Mutating a minibinder against AP-4-A phosphorylase

A histidine on an early loop is the landmark of this site on bacterial AP-4-A phosphorylase, offering a ring that can both form hydrogen bonds and pack against other side chains. Facing it is an 89-residue minibinder. All structures and binding outcomes here are computational estimates, and none has been measured.

Target: MGAPNRFDPDPAEGHCPLCARIARGDAVAASPDGLAVAIRDAYPVAEGHTLVIPRRHEPDLLGLSAAETASLWALVHEVARGVLAETGADGFNVGVNAGVAAGQTVMHVHVHVIPRRLGDVPDPRGGVRWVLHERAPYWEDE

Starting binder: MTREEAKERERYAKKLIKEFLREKGVEFNDKEILVNGWEPGANVILNAKLVEDYADELYEKYGADFTLVPRGNAQVYISYEELKKKYLN

In silico complex, binder last:
């Protein structure tokens, strides 16, 4: 949700790269109720790296309605299942950058589904904990 | 769009906003200004208090659109076309 722009009643939506991708038909999947869609990440870190996003332009994960929240996370589940099947990946991470402090630069909610393969890093321990780099390796205290 | 093209637009858009803030005597932390340069243009994300008083001037100078986003931040959008006029050609 953003303040009204004096020149365009939907300026944030018209300026959003994810809205633009939805509009040009980039979605590879959608929730049955149409409230959420999936698109491939433009800068994939792994084969099959996919974004699950609400169709509505909403910058804040906490600003989604209950229906949107339910549809979004159900679609994350379906996307993860599909990507594992399509790529043969051994696992996956799910994450969301909510807010500037967490590194959000596109102000449209997007949940990352990142397929993983055994051996894609030397030591996979920590997973999503690596968002706080210095604190992630808890096993080093052993 | 290529990753290199997006990075160039991100760099230039961030530079324009930082130079604007310096002209206004507004102090800022470079690490707290984020940017995304994917089509249809560049979005610079920063604390709203740094720019909220200058929304009209940003529009007049750069065709920039100001939008409030969560937790006290602003999104300042500069179109691809405007970046080309001021940066590339």
């Amino acid at each position: 949700m953003g303040a009204p722009n004096r020149f365009d009643p939907d300026p944030a939506e018209g300026h959003c790269p994810l809205c633009a991708r939805i509009a040009r038909g980039d979605a590879v999947a959608a929730s049955p109720d149409g409230l959420a869609v999936a698109i491939r990440d433009a800068y994939p870190v792994a084969e099959g790296h996919t974004l699950v996003i609400p169709r509505r332009h909403e910058p804040d994960l906490l600003g989604l309605s209950a229906a949107e929240t339910a549809s979004l996370w159900a679609l994350v589940h379906e996307v993860a299942r599909g990507v594992l099947a399509e790529t043969g990946a051994d696992g996956f991470n799910v994450g969301v950058n909510a807010g500037v402090a967490a590194g959000q630069t596109v102000m449209h909610v997007h949940v990352h589904v990142i397929p993983r393969r055994l051996g894609d890093v030397p030591d996979p321990r920590g997973g999503v904990r690596w968002v706080l780099h210095e604190r992630a390796p808890y096993w080093e205290d052993e | 769009m290529t990753r290199e093209e997006a990075k160039e637009r991100e760099r230039y858009a961030k530079k324009l906003i930082k130079e604007f803030l310096r002209e206004k005597g507004v102090e800022f932390n470079d690490k707290e200004i984020l940017v995304n340069g994917w089509e249809p243009g560049a979005n610079v994300i920063l604390n709203a208090k740094l720019v909220e008083d200058y929304a009209d001037e940003l529009y007049e100078k750069y065709g920039a659109d100001f939008t409030l986003v969560p937790r006290g931040n602003a999104q300042v959008y500069i179109s691809y076309e405007e970046l080309k006029k001021k940066y590339l050609n």

Every mutation is in the binder. Each mutant is made from and compared with the parent sequence, meaning the best design so far.

1. Problem: Would you expect R3A with E39D to help this binder engage the target? Solution: No, predicted engagement seems unaffected. Arg3, in the binder's first helix, packs against target Tyr43, while loop residue Glu39 grazes target Pro17 and Arg24. Neither shorter replacement keeps a steady contact, but binder Asn36 gains a hydrogen bond to target Thr105, which may compensate. The parent sequence stays.

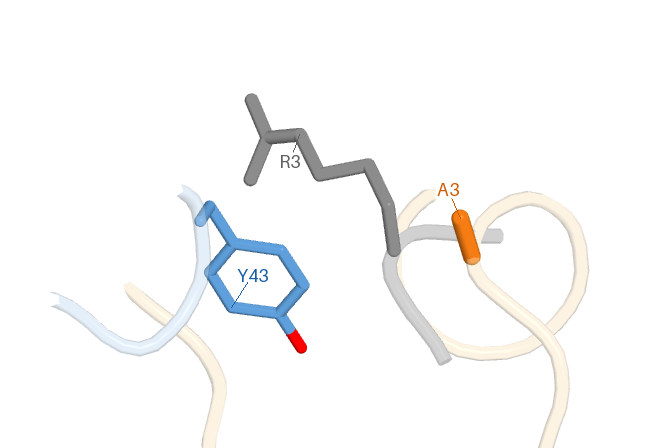
R3A beside target Tyr43, with the old side chain gray, the new one orange and target residues blue. In every panel, a dashed line is a polar contact in that particular model; the text counts only contacts that most of the models share.

2. Problem: Before I put Y12L on the order sheet, does it hurt binding? Solution: No, it is predicted to be essentially neutral. Neither tyrosine nor leucine at this position in the first helix makes lasting contact with the target, which probably explains the indifference. The mutation is not kept.

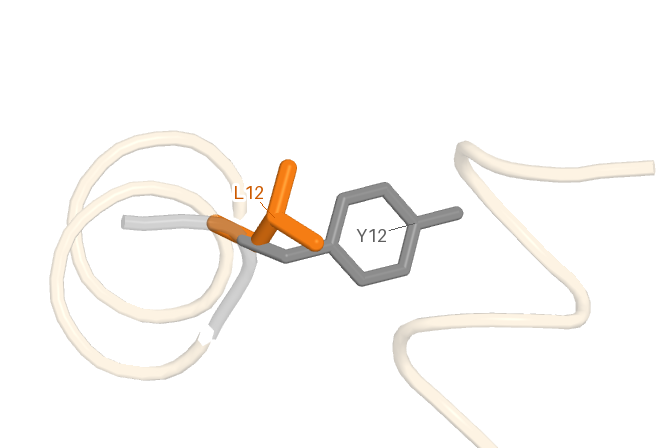
Y12L, with no target residue close enough to be drawn.

3. Problem: Do L68H and Q75I reduce the binder's affinity? Solution: Yes, they reduce predicted affinity. Leu68, on the third strand, has no steady target contact, and Gln75, on the fourth, brushes target Ala12, His15 and Met107. The mutant cannot be placed reliably on the target. Swapping polar and nonpolar character on these strands may disturb the binding face, but neither mutation can be singled out.

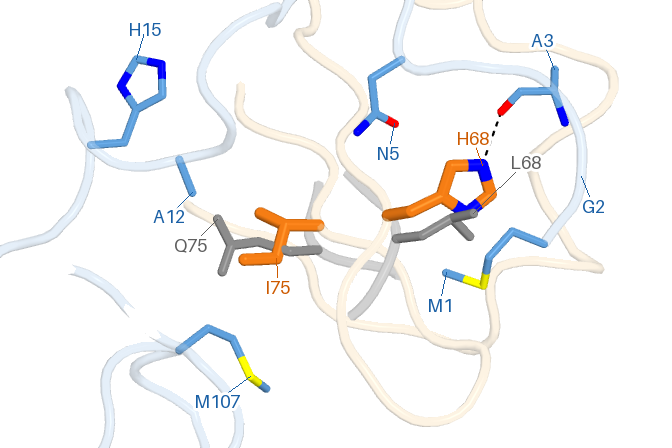
L68H and Q75I, with target residues including Ala12, His15 and Met107.

4. Problem: Is E39Y with Q75G something I'd regret ordering? Solution: Probably, since modelled binding gets worse. Both original side chains touch the target only lightly, Glu39 at Pro17 and Arg24, and Gln75 around His15. No dependable complex emerges for the mutant. Glycine often destabilizes a strand, and tyrosine replaces a charge with a bulky ring, so either could be responsible.

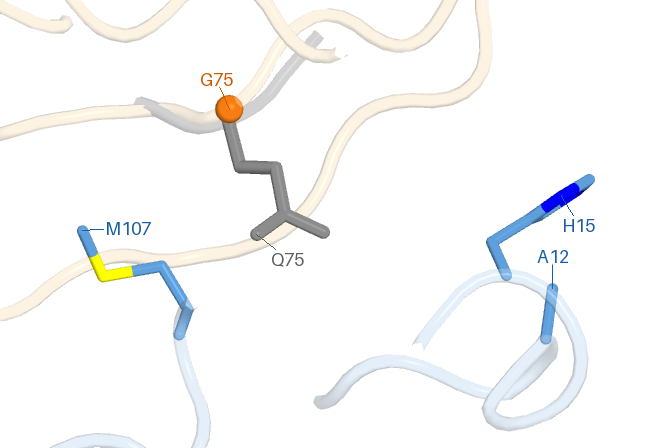
Q75G near target Ala12, His15 and Met107.

5. Problem: How does L34V with I45R look for binding? Solution: Very poor, as predicted binding deteriorates sharply. Leu34, on the first strand, rests on target Val100, Gly103 and Thr105, and Ile45, on the second, lies against target Met107. The mutant's position on the target is uncertain. Putting a charge against methionine is a plausible cause, although the shortening at position 34 may contribute.

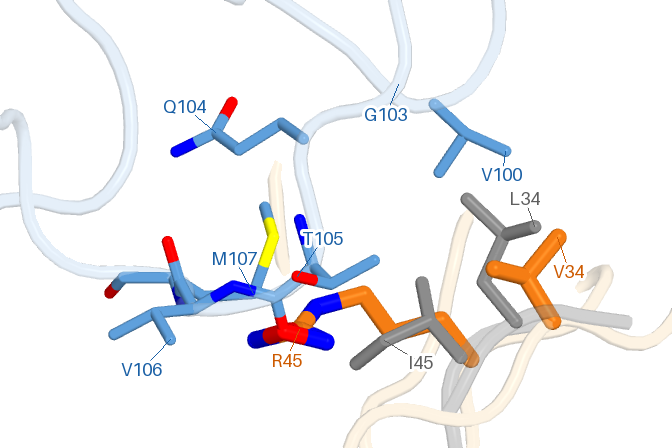
I45R and L34V beside target Val100 and the stretch from Gly103 to Met107.

6. Problem: What consequence would you predict for W38L with Y77K? Solution: Probably weaker engagement. The binder's loop residue Trp38 packs against target Pro17 and Tyr43, and Tyr77, on the fourth strand, meets target His15. Aromatic rings often sit well against proline and histidine, so losing both could be costly. With no trustworthy model of the mutant complex, that remains an inference.

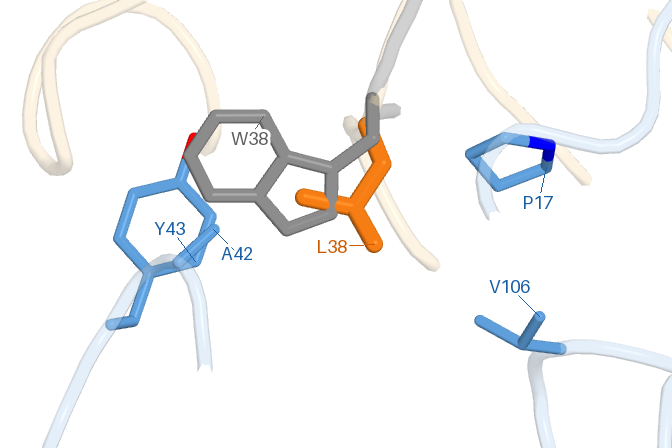
W38L near target Pro17, Ala42, Tyr43 and Val106.

7. Problem: Would you expect N43V with D65H to help engagement? Solution: No, the pair is predicted to hinder it. Binder Asn43, on the second strand, hydrogen bonds to the backbone of target His15, while Asp65, on the third, both bonds to and packs against that histidine. The mutant has no convincing bound arrangement. Valine's side chain cannot form hydrogen bonds, and histidine is bulkier than aspartate, so either may spoil the fit.

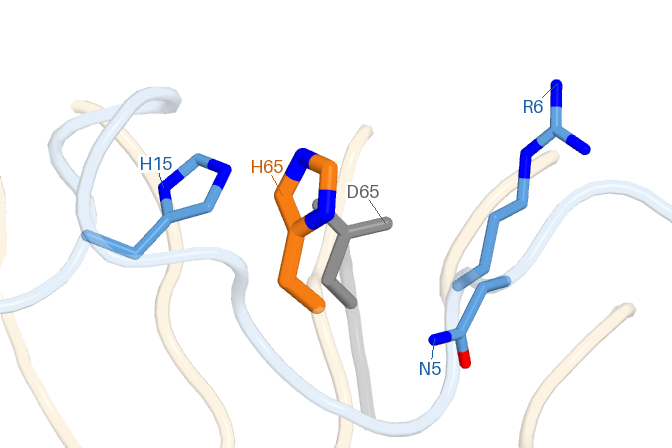
D65H near target Asn5, Arg6 and His15.

8. Problem: Before I order L34F with Y77R, does it hurt binding? Solution: Yes, computed binding suffers. A rigid ring replaces the leucine lying against target Val100, Gly103 and Thr105, and a flexible positive side chain replaces the tyrosine against target His15. The new contacts cannot be modelled with confidence. Crowding at position 34 or loss of the ring at 77 could explain the decline, and the starting design remains the parent sequence.

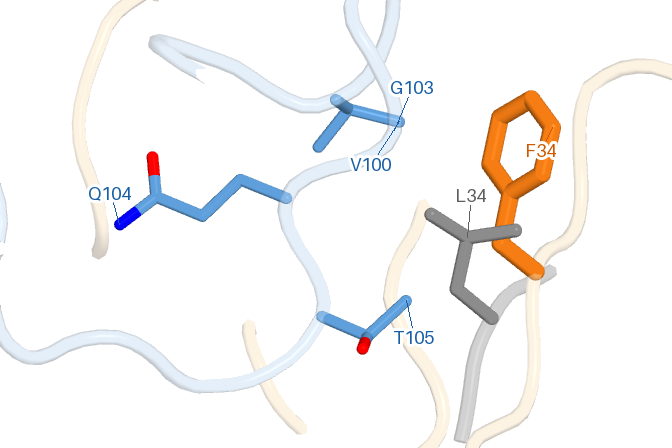
L34F beside target Val100, Gly103, Gln104 and Thr105.

9. Problem: Do W38F and N73M reduce affinity? Solution: No, they raise predicted affinity greatly. Where Trp38 packs against target Pro17 and Tyr43, Phe38 meets target His15 and Pro17. Met73, on the fourth strand, contacts target Val100 just as asparagine does. Binder Tyr59 also gains target Pro4, while binder Pro40 leaves His15. The smaller ring may seat the loop better, though this pair alone cannot assign credit. Both mutations enter the parent sequence.

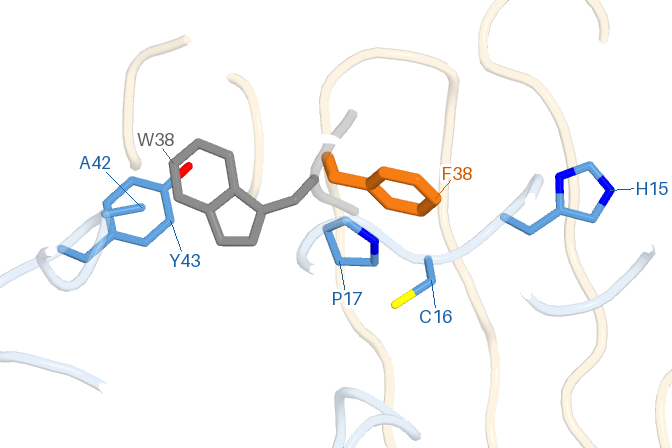
W38F among target His15, Cys16, Pro17, Ala42 and Tyr43.

10. Problem: Would I regret ordering L34Y with L68A? Solution: Probably, because predicted binding worsens. Tyr34 keeps target Val100 but gives up leucine's contacts with Gly103 and Thr105, and nearby binder Asn36 loses target Val106. Position 68 has no steady target contact before or after. The ring may fit this stretch poorly, though alanine could also weaken the binder's own packing.

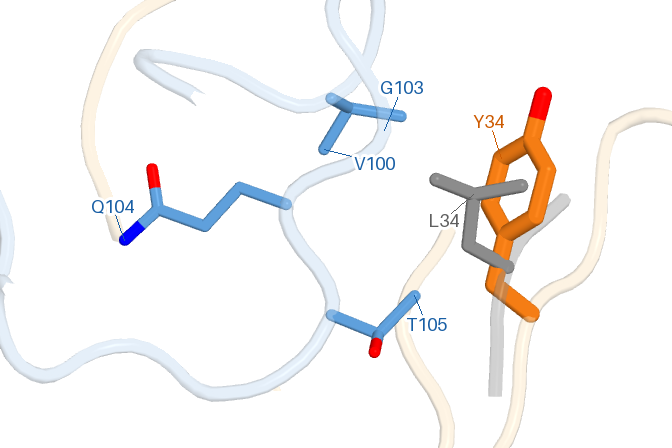
L34Y beside target Val100, Gly103, Gln104 and Thr105.

11. Problem: How does D56E with Q75L look for binding? Solution: Very poor, with a large predicted decline. In this parent sequence, Asp56 on the second helix packs against target Gly2 and hydrogen bonds to the backbone of target Ala3. The longer glutamate merely skims target Arg6. Leu75 settles against target Met107, which glutamine only brushes, and binder Ile45 gains target Thr105. That added packing apparently cannot offset the lost hydrogen bond or the removal of a polar group near target His15.

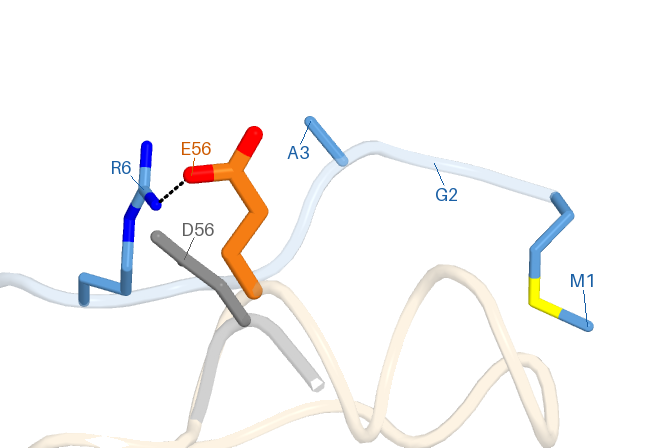
D56E near target Met1, Gly2, Ala3 and Arg6.

12. Problem: What would you predict for L34A with F38D? Solution: Probably no change in engagement. Of leucine's target partners, Ala34 retains only Val100. Asp38 gives up phenylalanine's contact with target His15 but packs against target Pro17 and Tyr43, hydrogen bonding to the latter. Binder Pro40 regains His15, Gln75 packs against target Met107, and Tyr59 loses target Pro4. Gains and losses may cancel, and the parent sequence stays.

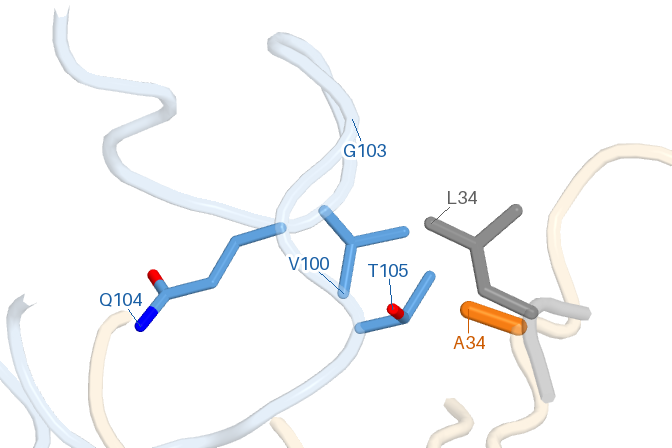
L34A beside target Val100, Gly103, Gln104 and Thr105.

13. Problem: Would you expect M73N to help engagement? Solution: Yes, it is predicted to help. Both side chains pack against target Val100, so the contacts do not explain the preference. Because restoring asparagine improves the design, the gain in mutant 9 can be credited to W38F. This becomes the parent sequence, differing from the start only by Phe38.

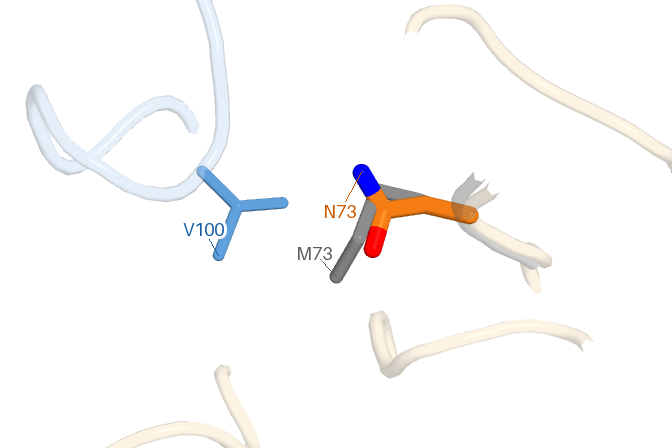
M73N beside target Val100.

14. Problem: Before I put F66I on the order sheet, does it hurt binding? Solution: No, it is essentially neutral in the model. On the third strand, Phe66 only grazes target Arg6, whereas Ile66 packs against target Phe7. That is a reasonable hydrophobic pairing, but it brings no evident advantage and is not kept.

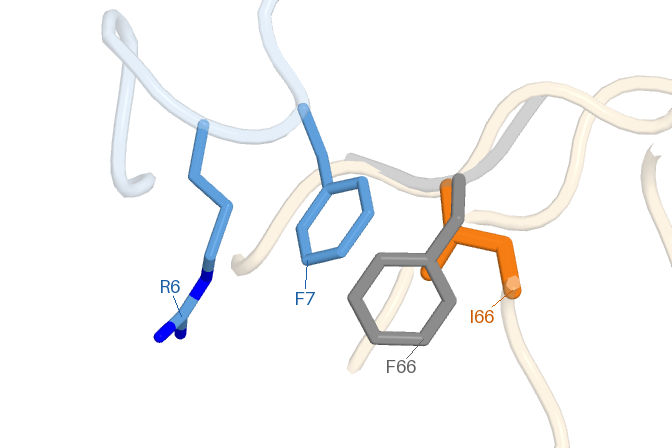
F66I near target Arg6 and Phe7.

15. Problem: Do F38W and F66I together reduce affinity? Solution: Yes, predicted affinity falls steeply. Trp38 trades phenylalanine's contact with target His15 for Tyr43 while keeping Pro17, and Ile66 has no steady target partner. Binder Pro40 returns to His15, and Arg3 gains a backbone hydrogen bond with target Tyr43. Since F66I alone is neutral, tryptophan is the likelier cause, perhaps by restoring the starting loop arrangement.

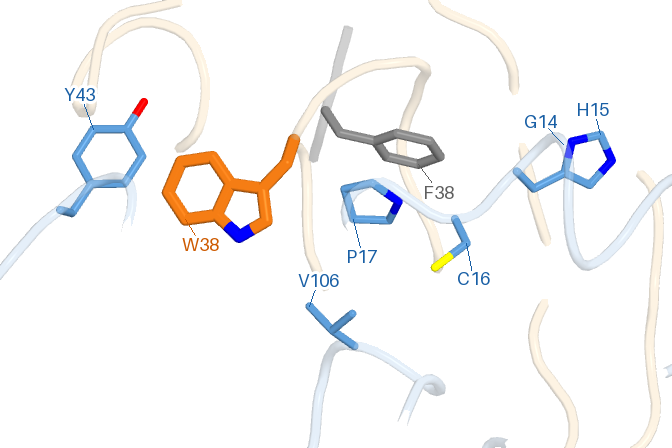
F38W with target residues including His15, Pro17 and Tyr43.

16. Problem: Is E32Y with P70A something I'd regret ordering? Solution: Probably, as computed binding gets worse. Loop position 32 only skims target Val100 with either side chain, and Ala70, on the third strand, packs against target Pro59 and Asp60 as proline does. The contacts leave the decline unexplained, although losing proline's rigidity is one possibility.

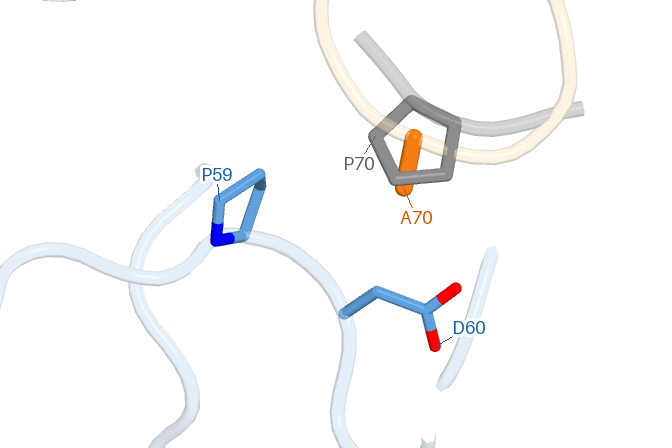
P70A beside target Pro59 and Asp60.

17. Problem: How does F38W with P40E look for binding? Solution: Promising, since predicted binding improves. Here Trp38 packs against target His15 and Pro17, as phenylalanine does. Pro40 only grazes target Gly14, and Glu40 makes no steady contact, while binder Leu68 gains target Pro9. Removing proline may free the loop to seat the larger ring against His15, a contact absent in mutant 15. Both mutations enter the parent sequence.

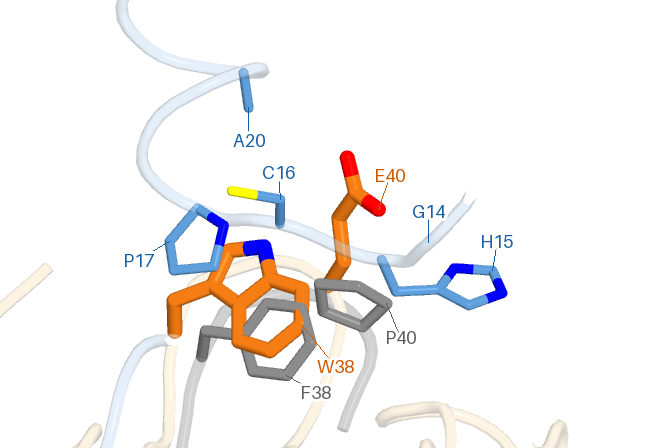
F38W and P40E near target Gly14, His15, Cys16, Pro17 and Ala20.

18. Problem: What consequence would you predict for N43S with A48I? Solution: Probably weaker engagement. Binder Asn43 hydrogen bonds to the backbone of target His15, but the shorter serine barely reaches that residue. In a binder loop, Ile48 loses alanine's light touch on target Phe7. The missing hydrogen bond is the likelier cause, in keeping with mutant 7, though neither mutant isolates it.

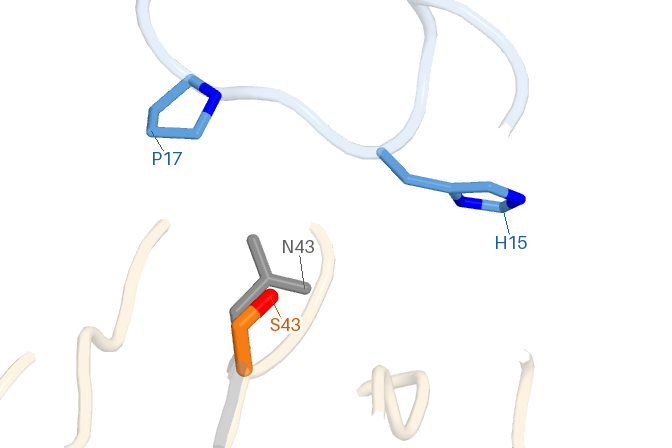
N43S near target His15 and Pro17.

19. Problem: Would you expect D65S to help engagement? Solution: No, predicted engagement seems unaffected. Asp65 bonds to and packs against target His15, whereas serine only brushes it, and binder Leu68 loses target Pro9. These contacts appear dispensable here, which suggests that mutant 7 suffers from histidine's bulk or the loss of Asn43. The parent sequence stays.

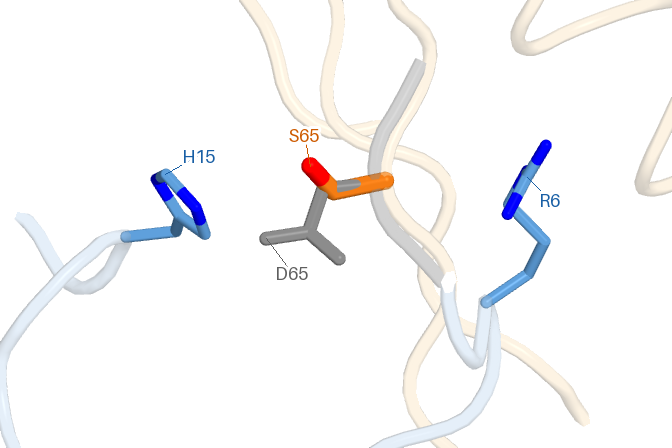
D65S near target Arg6 and His15.

The best design overall is mutant 17: MTREEAKERERYAKKLIKEFLREKGVEFNDKEILVNGWEEGANVILNAKLVEDYADELYEKYGADFTLVPRGNAQVYISYEELKKKYLN

With positions 38 and 73 back to their original residues, it differs from the start only by P40E. Its interface is confidently modelled, and its predicted binding is far better than the start's. Since Glu40 has no steady target contact, the benefit is probably indirect.

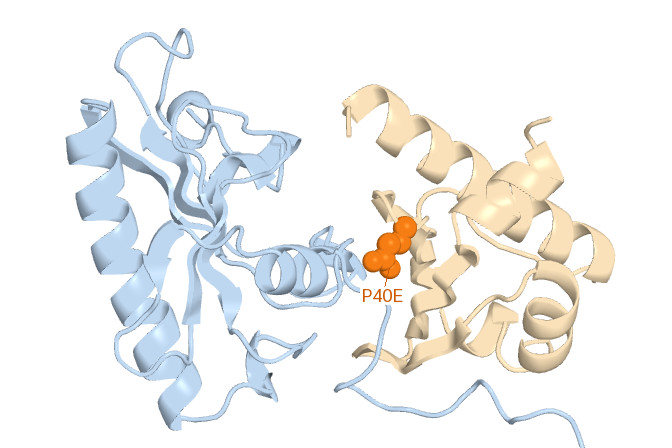
The whole final complex, with the target pale blue, the binder pale orange and the side chain that differs from the start as orange spheres.

What does this target want from a binder? The predictions favor an aromatic ring at binder position 38 that lies against target His15 and Pro17: phenylalanine when position 40 is proline, or tryptophan when it is glutamate. Aspartate is tolerated at 38 alongside L34A. Around His15, they also favor keeping Asn43 for its backbone hydrogen bond and Tyr77 for its ring, while position 65 accepts aspartate or serine.

Along the target stretch from Val100 to Met107, the favored design offers nonpolar Leu34, Ile45 and Val69, together with the amides of Asn36 and Asn73. Asparagine at 73 is preferred over methionine. Elsewhere, binder Glu39 forms a salt bridge with target Arg24, Phe66 and Leu68 help cover target Phe7, and Pro70 rests on target Pro59 and Asp60.

The predictions disfavor pairing Trp38 with Pro40. They also suggest avoiding aromatic rings at 34, arginine at 45, positive side chains at 77, and replacements for Asn43 or Gln75, although each of these is tested only alongside another mutation.